# Nanobody substitutions against a Bacteroidota sorting domain protein

Target, a secretion system C-terminal sorting domain-containing protein from unclassified Bacteroidota (possibly a single domain): MIVHPNPASSMLFVKLPGGLNALEIRITDIMGKHIQTISPQAAFSELSFPIQLENGLYFIEALNKTSILARQKIMIVK

Starting binder, a 117-residue nanobody: QVQLQESGGGLVQAGGSLRLSCKASGIILSLYQTTWYRQAPGKERELVALIQESGQWATVDSVKGRFTISRDNVQNTVYLEMNNLKPEDTAVYYCNALDLSTKTEYWGQGTQVTVSS

Modelled complex:
């Protein structure tokens, strides 16, 4: 999974490897606390979306119904 | 000059529906990512829904299944269809257009949505 920019401030771009289709993007802090979930209408391989996060480290997770398909740590620097 | 003009807000009872419109002039919305944000009193502005240039769209989890976003390229207008409204949906709703390549960003002035219990 590609997530950029990293560090990020106001926007994230997410691209999944070929053949993977996610249903949701979930953002958590490093302790696993839920911060935000973005739910595309249909399964996706690419998505850009705004973020409003405090400075720090977060996990970006792509999910289907049953599993985490991909997970990447990002840094937020405003 | 570029202008985004929201309309369709108002007062509605819980369980009701509203359709917000964001009409653009000076830009072509199909070349932009259009996003609806909302801001309740005393809270930060939050993402609600977005539609990409391709027409692919997404919502935040709190409105999933209740809100849909669409674009009419002939009318150069993006809509937010809000169903099964709840008091917590009460906010000023803002339309935003973003050019992902240049990072140029435009904002509307907002439309008030009030959901009474």
């Amino acid at each position: 999974m590609i997530v950029h920019p990293n560090p990020a401030s106001s926007m994230l771009f997410v691209k999944l490897p070929g053949g993977l289709n996610a249903l949701e993007i979930r953002i958590t802090d490093i302790m696993g606390k839920h911060i935000q979930t973005i739910s595309p209408q249909a399964a996706f391989s690419e998505l850009s979306f705004p973020i409003q996060l405090e400075n720090g480290l977060y996990f970006i997770e792509a999910l289907n119904k049953t599993s985490i398909l991909a997970r990447q740590k990002i840094m937020i620097v405003k | 000059q570029v202008q985004l003009q929201e309309s369709g807000g108002g007062l509605v009872q819980a369980g009701g529906s509203l359709r917000l419109s964001c009409k653009a002039s000076g830009i072509i919305l199909s070349l932009y990512q259009t996003t609806w944000y909302r801001q309740a009193p005393g809270k930060e502005r939050e993402l609600v829904a977005l539609i990409q240039e391709s027409g692919q769209w997404a919502t935040v989890d709190s409105v999933k299944g209740r809100f849909t976003i669409s674009r009419d390229n002939v009318q150069n207008t993006v809509y937010l269809e809000m169903n099964n409204l709840k008091p917590e949906d009460t906010a000023v709703y803002y339309c935003n257009a973003l050019d992902l390549s240049t990072k140029t960003e435009y904002w509307g002035q907002g439309t008030q949505v009030t959901v009474s219990s």

The site spans target strands carrying Met11, Thr37–Pro40 and Glu46–Pro50, and the loop at Gln41–Phe44. The binder's CDR2 and adjoining framework form backbone hydrogen bonds with target Thr37, Ser39 and Gln41, while CDR1 and CDR3 reach target Ser48 and Met11.

All structures and effects on binding are computed, and none is measured. Numbering is sequential along each chain, without an antibody scheme, and residues belong to the binder unless labelled as the target's. Each trial modifies the template, meaning the best design so far.

Trial 1. The predicted effect of p.Trp57Leu/p.Leu98Phe/p.Leu100Gly on binding is strongly negative. In the template, Trp57 lies against target Gln41, Leu98 against target Met11 and Leu100 against target Ser48. The variant has no reliable pose, so the loss of bulk at 57 and 100 is only a possible cause.

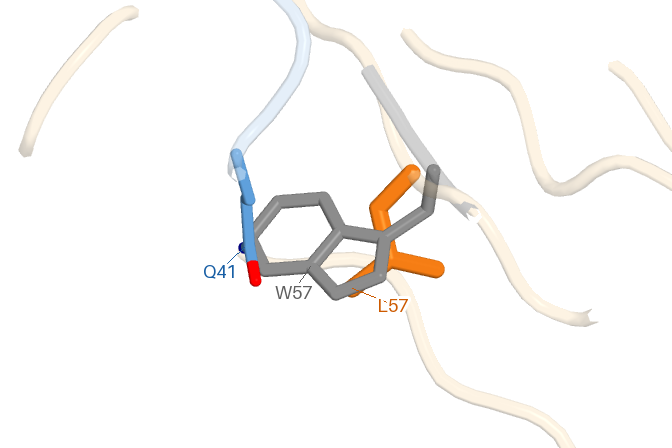
The p.Trp57Leu substitution beside target Gln41, with the old side chain gray, the new one orange and target residues blue. The close-ups each come from a single predicted structure, whose polar contacts are dashed; some don't hold up in repeat predictions, and the text doesn't count them.

Trial 2. One would expect the p.Ser101Arg variant to bind more tightly than the template. Neither side chain makes a lasting target contact from this CDR3 position, which leaves the gain unexplained. The variant becomes the template.

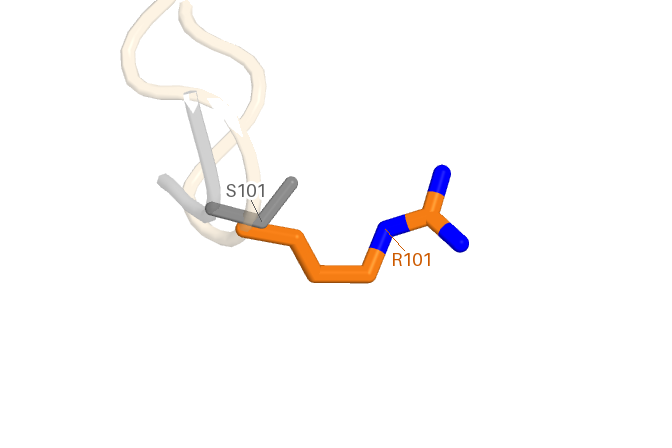
The p.Ser101Arg substitution, with no target residue near enough to draw.

Trial 3. With p.Gln33Trp/p.Ala58Pro/p.Leu100Tyr, modelled affinity is far lower. No dependable pose emerges. Gln33 hydrogen-bonds to the backbone of target Ser48, and Ala58 rests on target Pro40. Larger rings at 33 and 100 may crowd the site, and proline may distort the backbone-paired stretch of CDR2.

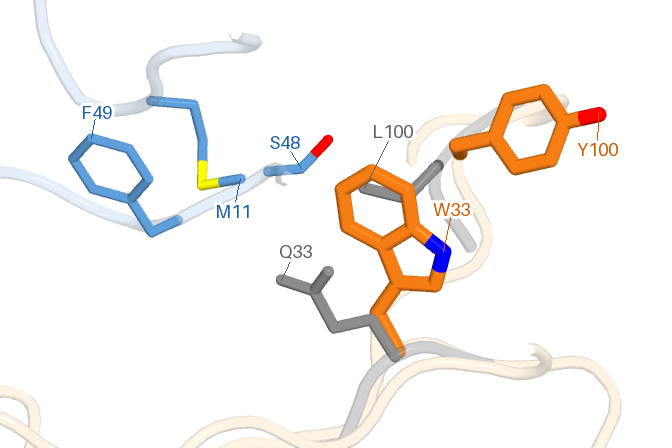
The p.Gln33Trp/p.Leu100Tyr substitutions, overlaid on the template pose, near target Met11, Ser48 and Phe49.

Trial 4. For p.Thr35Ser/p.Gln52Met/p.Trp57Phe, the computed call on binding is strongly unfavorable. In this template Thr35 only grazes target Pro50, Gln52 lightly touches target Glu46–Ser48, and Trp57 covers target Gln41. Methionine lacks glutamine's amide, but the variant's placement is too uncertain to single out a cause.

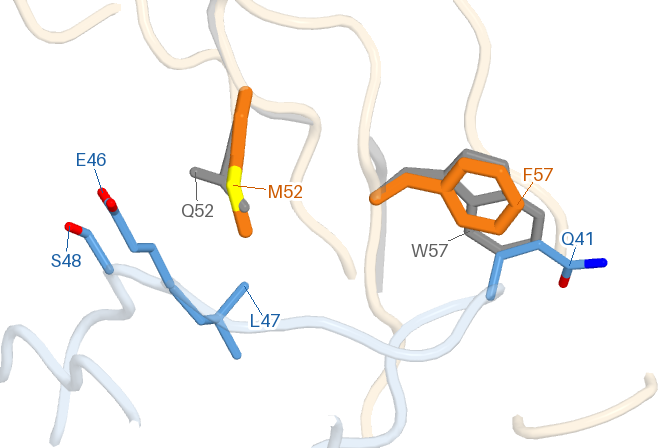
The p.Gln52Met/p.Trp57Phe substitutions, overlaid on the template pose, near target Gln41 and Glu46–Ser48.

Trial 5. The binder is modified by p.Leu50Arg, and its predicted affinity falls sharply. Leu50 in CDR2 packs against target Phe49, whereas the arginine variant finds no convincing pose. A long, charged side chain probably fits this hydrophobic contact poorly and is costly to strip of water.

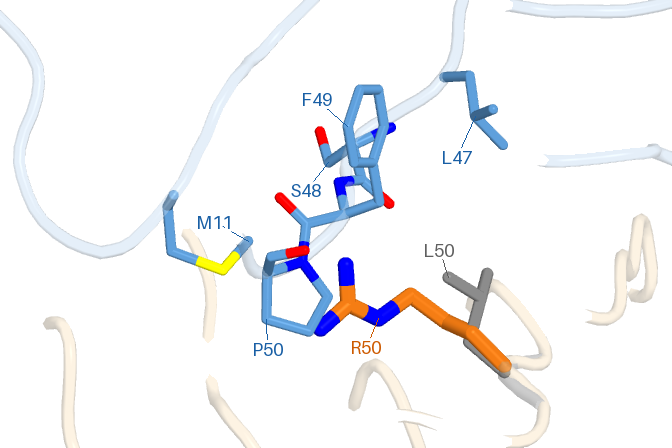
The p.Leu50Arg substitution, overlaid on the template pose, near target Met11 and Leu47–Pro50.

Trial 6. The modelled effect of p.Gln33Val/p.Gln52Asn/p.Leu98Tyr on binding is heavily negative. Valine cannot supply Gln33's hydrogen bond to target Ser48, asparagine shortens the reach of position 52, and tyrosine enlarges the residue facing target Met11. Without a trustworthy pose, their contributions remain unresolved.

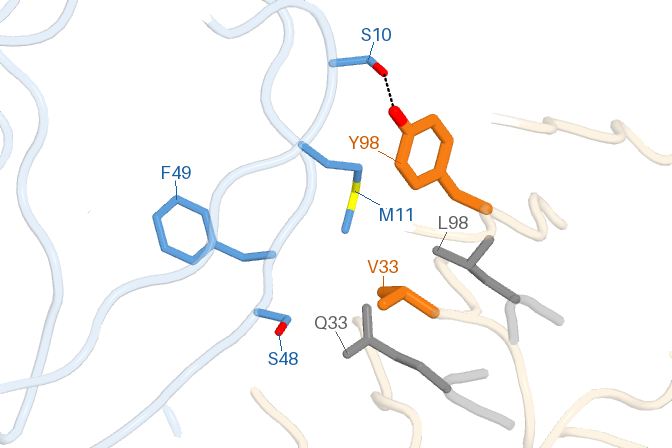
The p.Gln33Val/p.Leu98Tyr substitutions near target Met11, Ser48 and Phe49.

Trial 7. The p.Gln56Leu/p.Trp57Pro/p.Lys103Glu variant is expected to bind more tightly than the template. Gln56 only skims the target loop, whereas Leu56 packs against target Pro40, Ala42 and Phe44, a nonpolar patch that plausibly suits it. Pro57 keeps both the packing and the backbone hydrogen bond with target Gln41, and position 103 makes no steady contact before or after. Elsewhere, Gln33 gains a hydrogen bond to target Ser48, and Leu100 shifts from that residue to target Phe13. All three substitutions carry forward, with none individually credited.

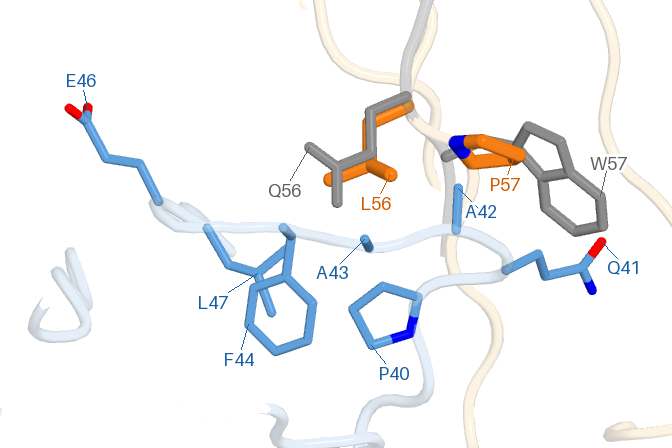
The p.Gln56Leu/p.Trp57Pro substitutions beside target Pro40–Phe44.

Trial 8. Predicted affinity is much lower with p.Gln52Thr/p.Leu56Val/p.Pro57Gln. Gln52 in the template packs against target Leu47 and hydrogen-bonds to the backbone of target Ser48. Threonine may be too short for this, as may valine for the patch under Leu56. The variant cannot be placed reliably, so Gln57's contacts are unknown.

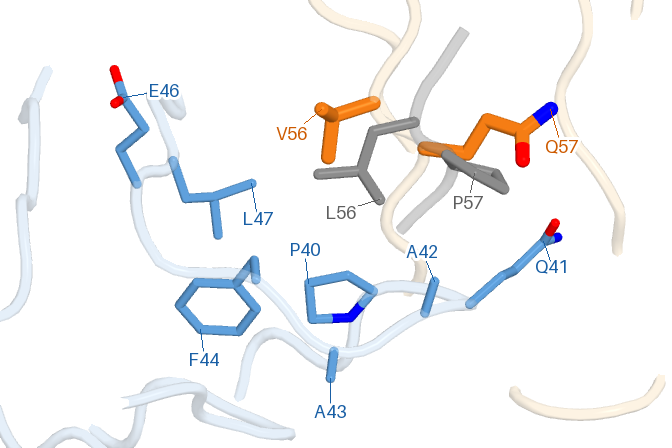
The p.Leu56Val/p.Pro57Gln substitutions beside target Pro40–Phe44.

Trial 9. For p.Gln52Trp/p.Leu98Met/p.Leu100Ile, the predicted verdict on binding is unfavorable. Trp52 keeps glutamine's contacts and adds packing on target Pro40 and Ser48, and Met98 still meets target Met11. However, Ile100 leaves target Phe13, and Gln33 loses a hydrogen bond to target Ser48. Framework Tyr37 and Leu47 both lose target Pro50, with the latter moving to target Ile38. This suggests a shifted binder that gives up more than it gains.

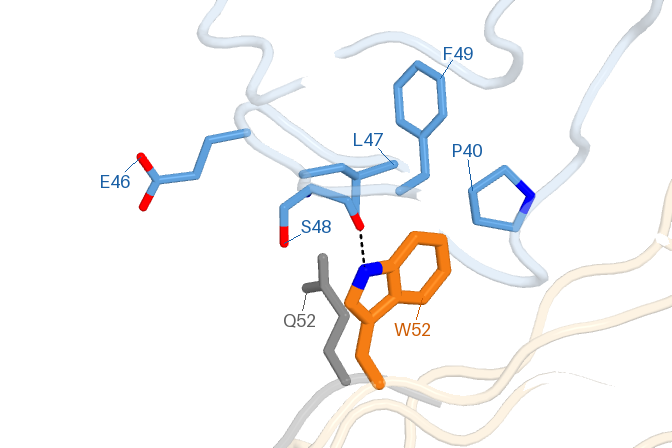
The p.Gln52Trp substitution near target Pro40 and Glu46–Phe49.

Trial 10. When the binder takes p.Gln33Ser/p.Leu50Val/p.Ala58Asn, its computed affinity drops steeply. No credible pose results. The shorter residues at 33 and 50 may fail to reach target Ser48 and Phe49, while asparagine brings a polar group to where Ala58 meets target Pro40.

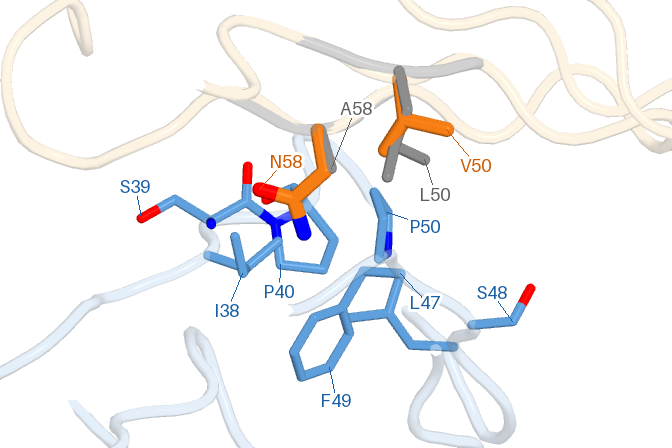
The p.Leu50Val/p.Ala58Asn substitutions, overlaid on the template pose, near target Ile38–Pro40 and Leu47–Pro50.

Trial 11. The predicted effect of p.Gln52Ser/p.Leu56Trp/p.Thr59Met on binding is strongly negative. Serine may fall short of target Leu47 and Ser48, tryptophan may overfill the loop patch, and methionine replaces a strand-favoring residue paired with target Ser39. The pose is too uncertain to check these ideas.

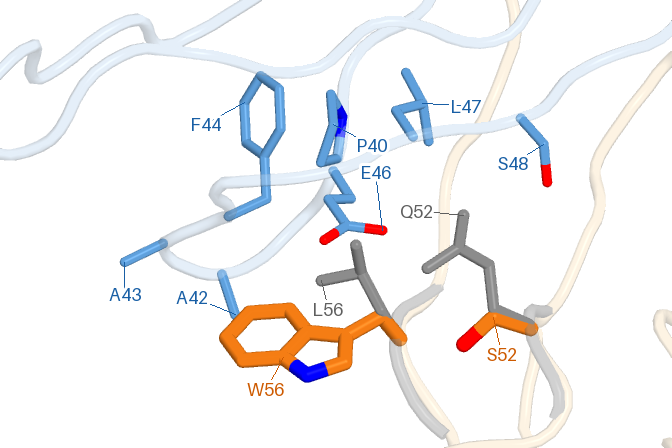
The p.Gln52Ser/p.Leu56Trp substitutions, overlaid on the template pose, near target Pro40, Phe44, Leu47 and Ser48.

Trial 12. One would expect p.Gln33Asn/p.Leu56Gln/p.Pro57Arg to weaken binding greatly. The variant has no settled pose. Asparagine keeps the amide with less reach toward target Ser48, position 56 reverts to the glutamine that previously only skimmed the loop, and arginine adds charge beside target Gln41.

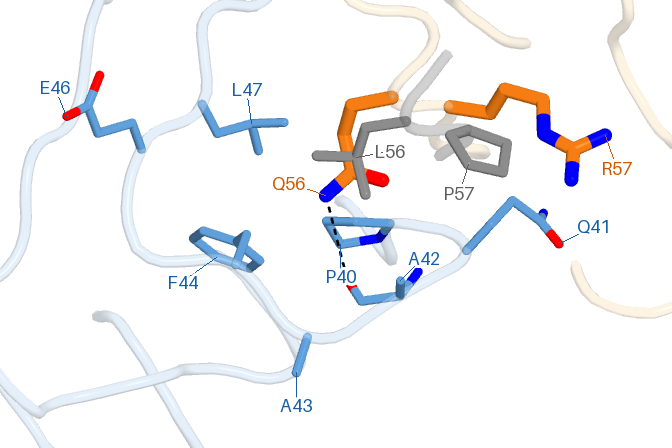
The p.Leu56Gln/p.Pro57Arg substitutions beside target Pro40–Phe44.

Trial 13. The p.Thr59Tyr variant's modelled affinity is far below the template's. Tyr59 keeps the backbone hydrogen bond with target Ser39, but Asp61 loses its own with target Thr37. Gln52 switches its hydrogen bond from the backbone of target Ser48 to that of target Glu46, and Leu100 regains target Ser48. The bulky ring may disturb the strand pairing.

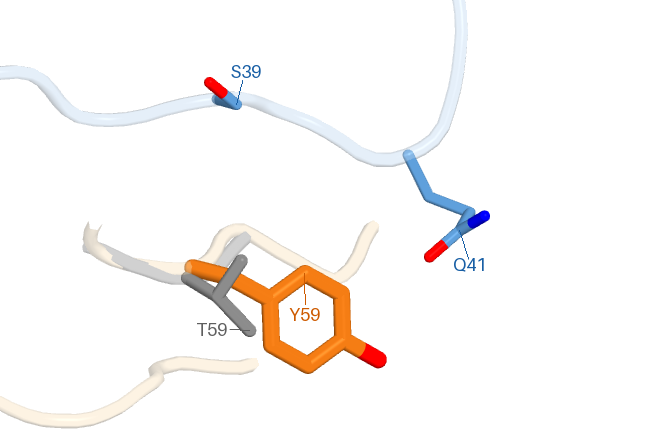
The p.Thr59Tyr substitution near target Ser39 and Gln41.

Trial 14. The computed call on binding for p.Pro57Leu/p.Ala58Arg/p.Leu98Ile is strongly unfavorable. The original residues contact target Gln41, Pro40 and Met11, respectively, and the variant has no dependable pose. Arginine in alanine's small, nonpolar space is a plausible problem, though it is not tested alone.

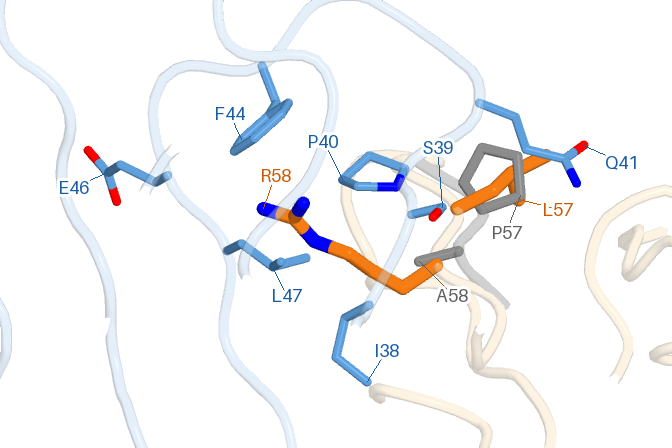
The p.Pro57Leu/p.Ala58Arg substitutions, overlaid on the template pose, near target Ile38–Gln41.

Trial 15. With p.Leu31Ser/p.Pro57Trp/p.Leu98Tyr, the binder's predicted affinity rises. Restored Trp57 keeps the contacts with target Gln41, Tyr98 packs against target Met11 as leucine does, and position 31 stays without steady contact. Leu56 loses target Pro40, and Asp61 approaches the like charge of target Glu24, so the contacts do not account for the gain. Tyr98 is evidently tolerated here, hinting that trial 6 suffers from its other substitutions. This variant becomes the template.

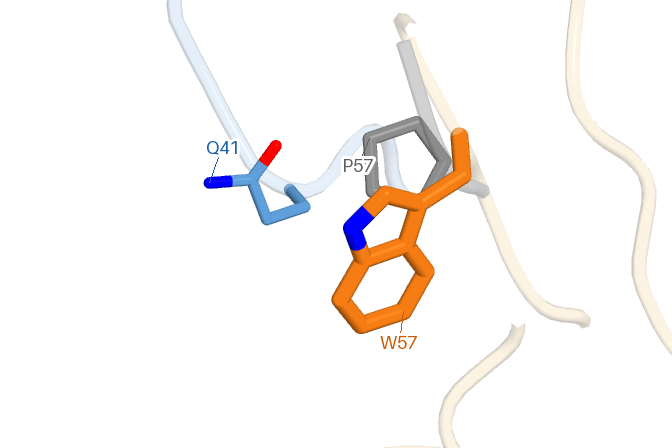
The p.Pro57Trp substitution beside target Gln41.

Trial 16. The modelled effect of p.Gln52Thr/p.Leu56Trp/p.Trp57Gln on binding is heavily negative. The substitutions replace residues contacting target Leu47 and Ser48, target Ala42 and Phe44, and target Gln41, respectively. No reliable pose is found, and each new residue has already appeared in another poorly faring combination.

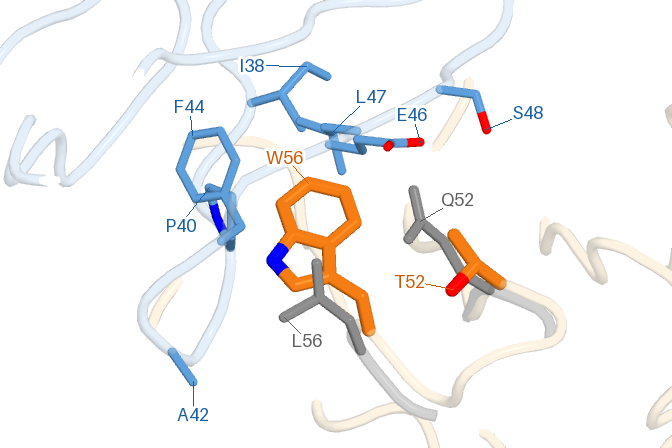
The p.Gln52Thr/p.Leu56Trp substitutions, overlaid on the template pose, near target Ala42, Phe44, Leu47 and Ser48.

Trial 17. The p.Gln52Ala variant is expected to bind far more weakly than the template. Alanine makes no lasting target contact, losing both the packing on target Leu47 and the hydrogen bond to the backbone of target Ser48. As a lone substitution, it points directly to the value of Gln52's side chain.

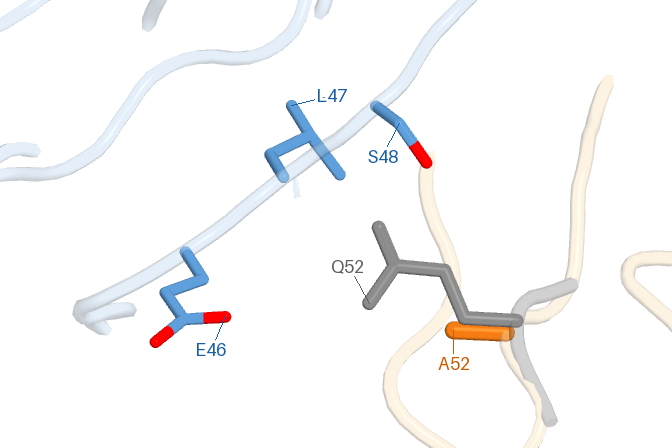
The p.Gln52Ala substitution near target Glu46, Leu47 and Ser48.

The best design overall comes from trial 15. It carries p.Leu31Ser/p.Gln56Leu/p.Leu98Tyr/p.Ser101Arg/p.Lys103Glu, has a confidently modelled interface, and is predicted to bind far better than the starting binder.

Final sequence: QVQLQESGGGLVQAGGSLRLSCKASGIILSSYQTTWYRQAPGKERELVALIQESGLWATVDSVKGRFTISRDNVQNTVYLEMNNLKPEDTAVYYCNAYDLRTETEYWGQGTQVTVSS

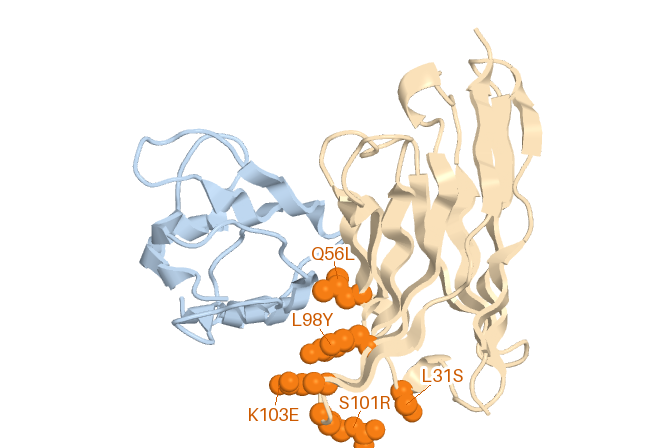
The final complex, with the target pale blue, the binder pale orange and side chains differing from the start as orange spheres.

Against this target, the predictions favor a CDR2 that pairs with the backbone of target Ser39 and Gln41. Single substitutions support compact Thr59 in that stretch, hydrophobic Leu50 against target Phe49, and Gln52, long and polar enough to reach target Leu47 and Ser48. They argue against tyrosine, arginine and alanine at those respective positions.

Evidence from combined substitutions is less direct. It favors Gln33 for hydrogen bonding to target Ser48, small Ala58 on target Pro40, and leucine at 56 and 100 for target Phe44 and Phe13. Position 57 accepts tryptophan or proline, and position 98 accepts leucine or tyrosine against target Met11. Arg101 improves the prediction without an evident contact. Changes that shorten the glutamines, crowd the paired strand or pull framework Tyr37 and Leu47 off target Pro50 appear best avoided.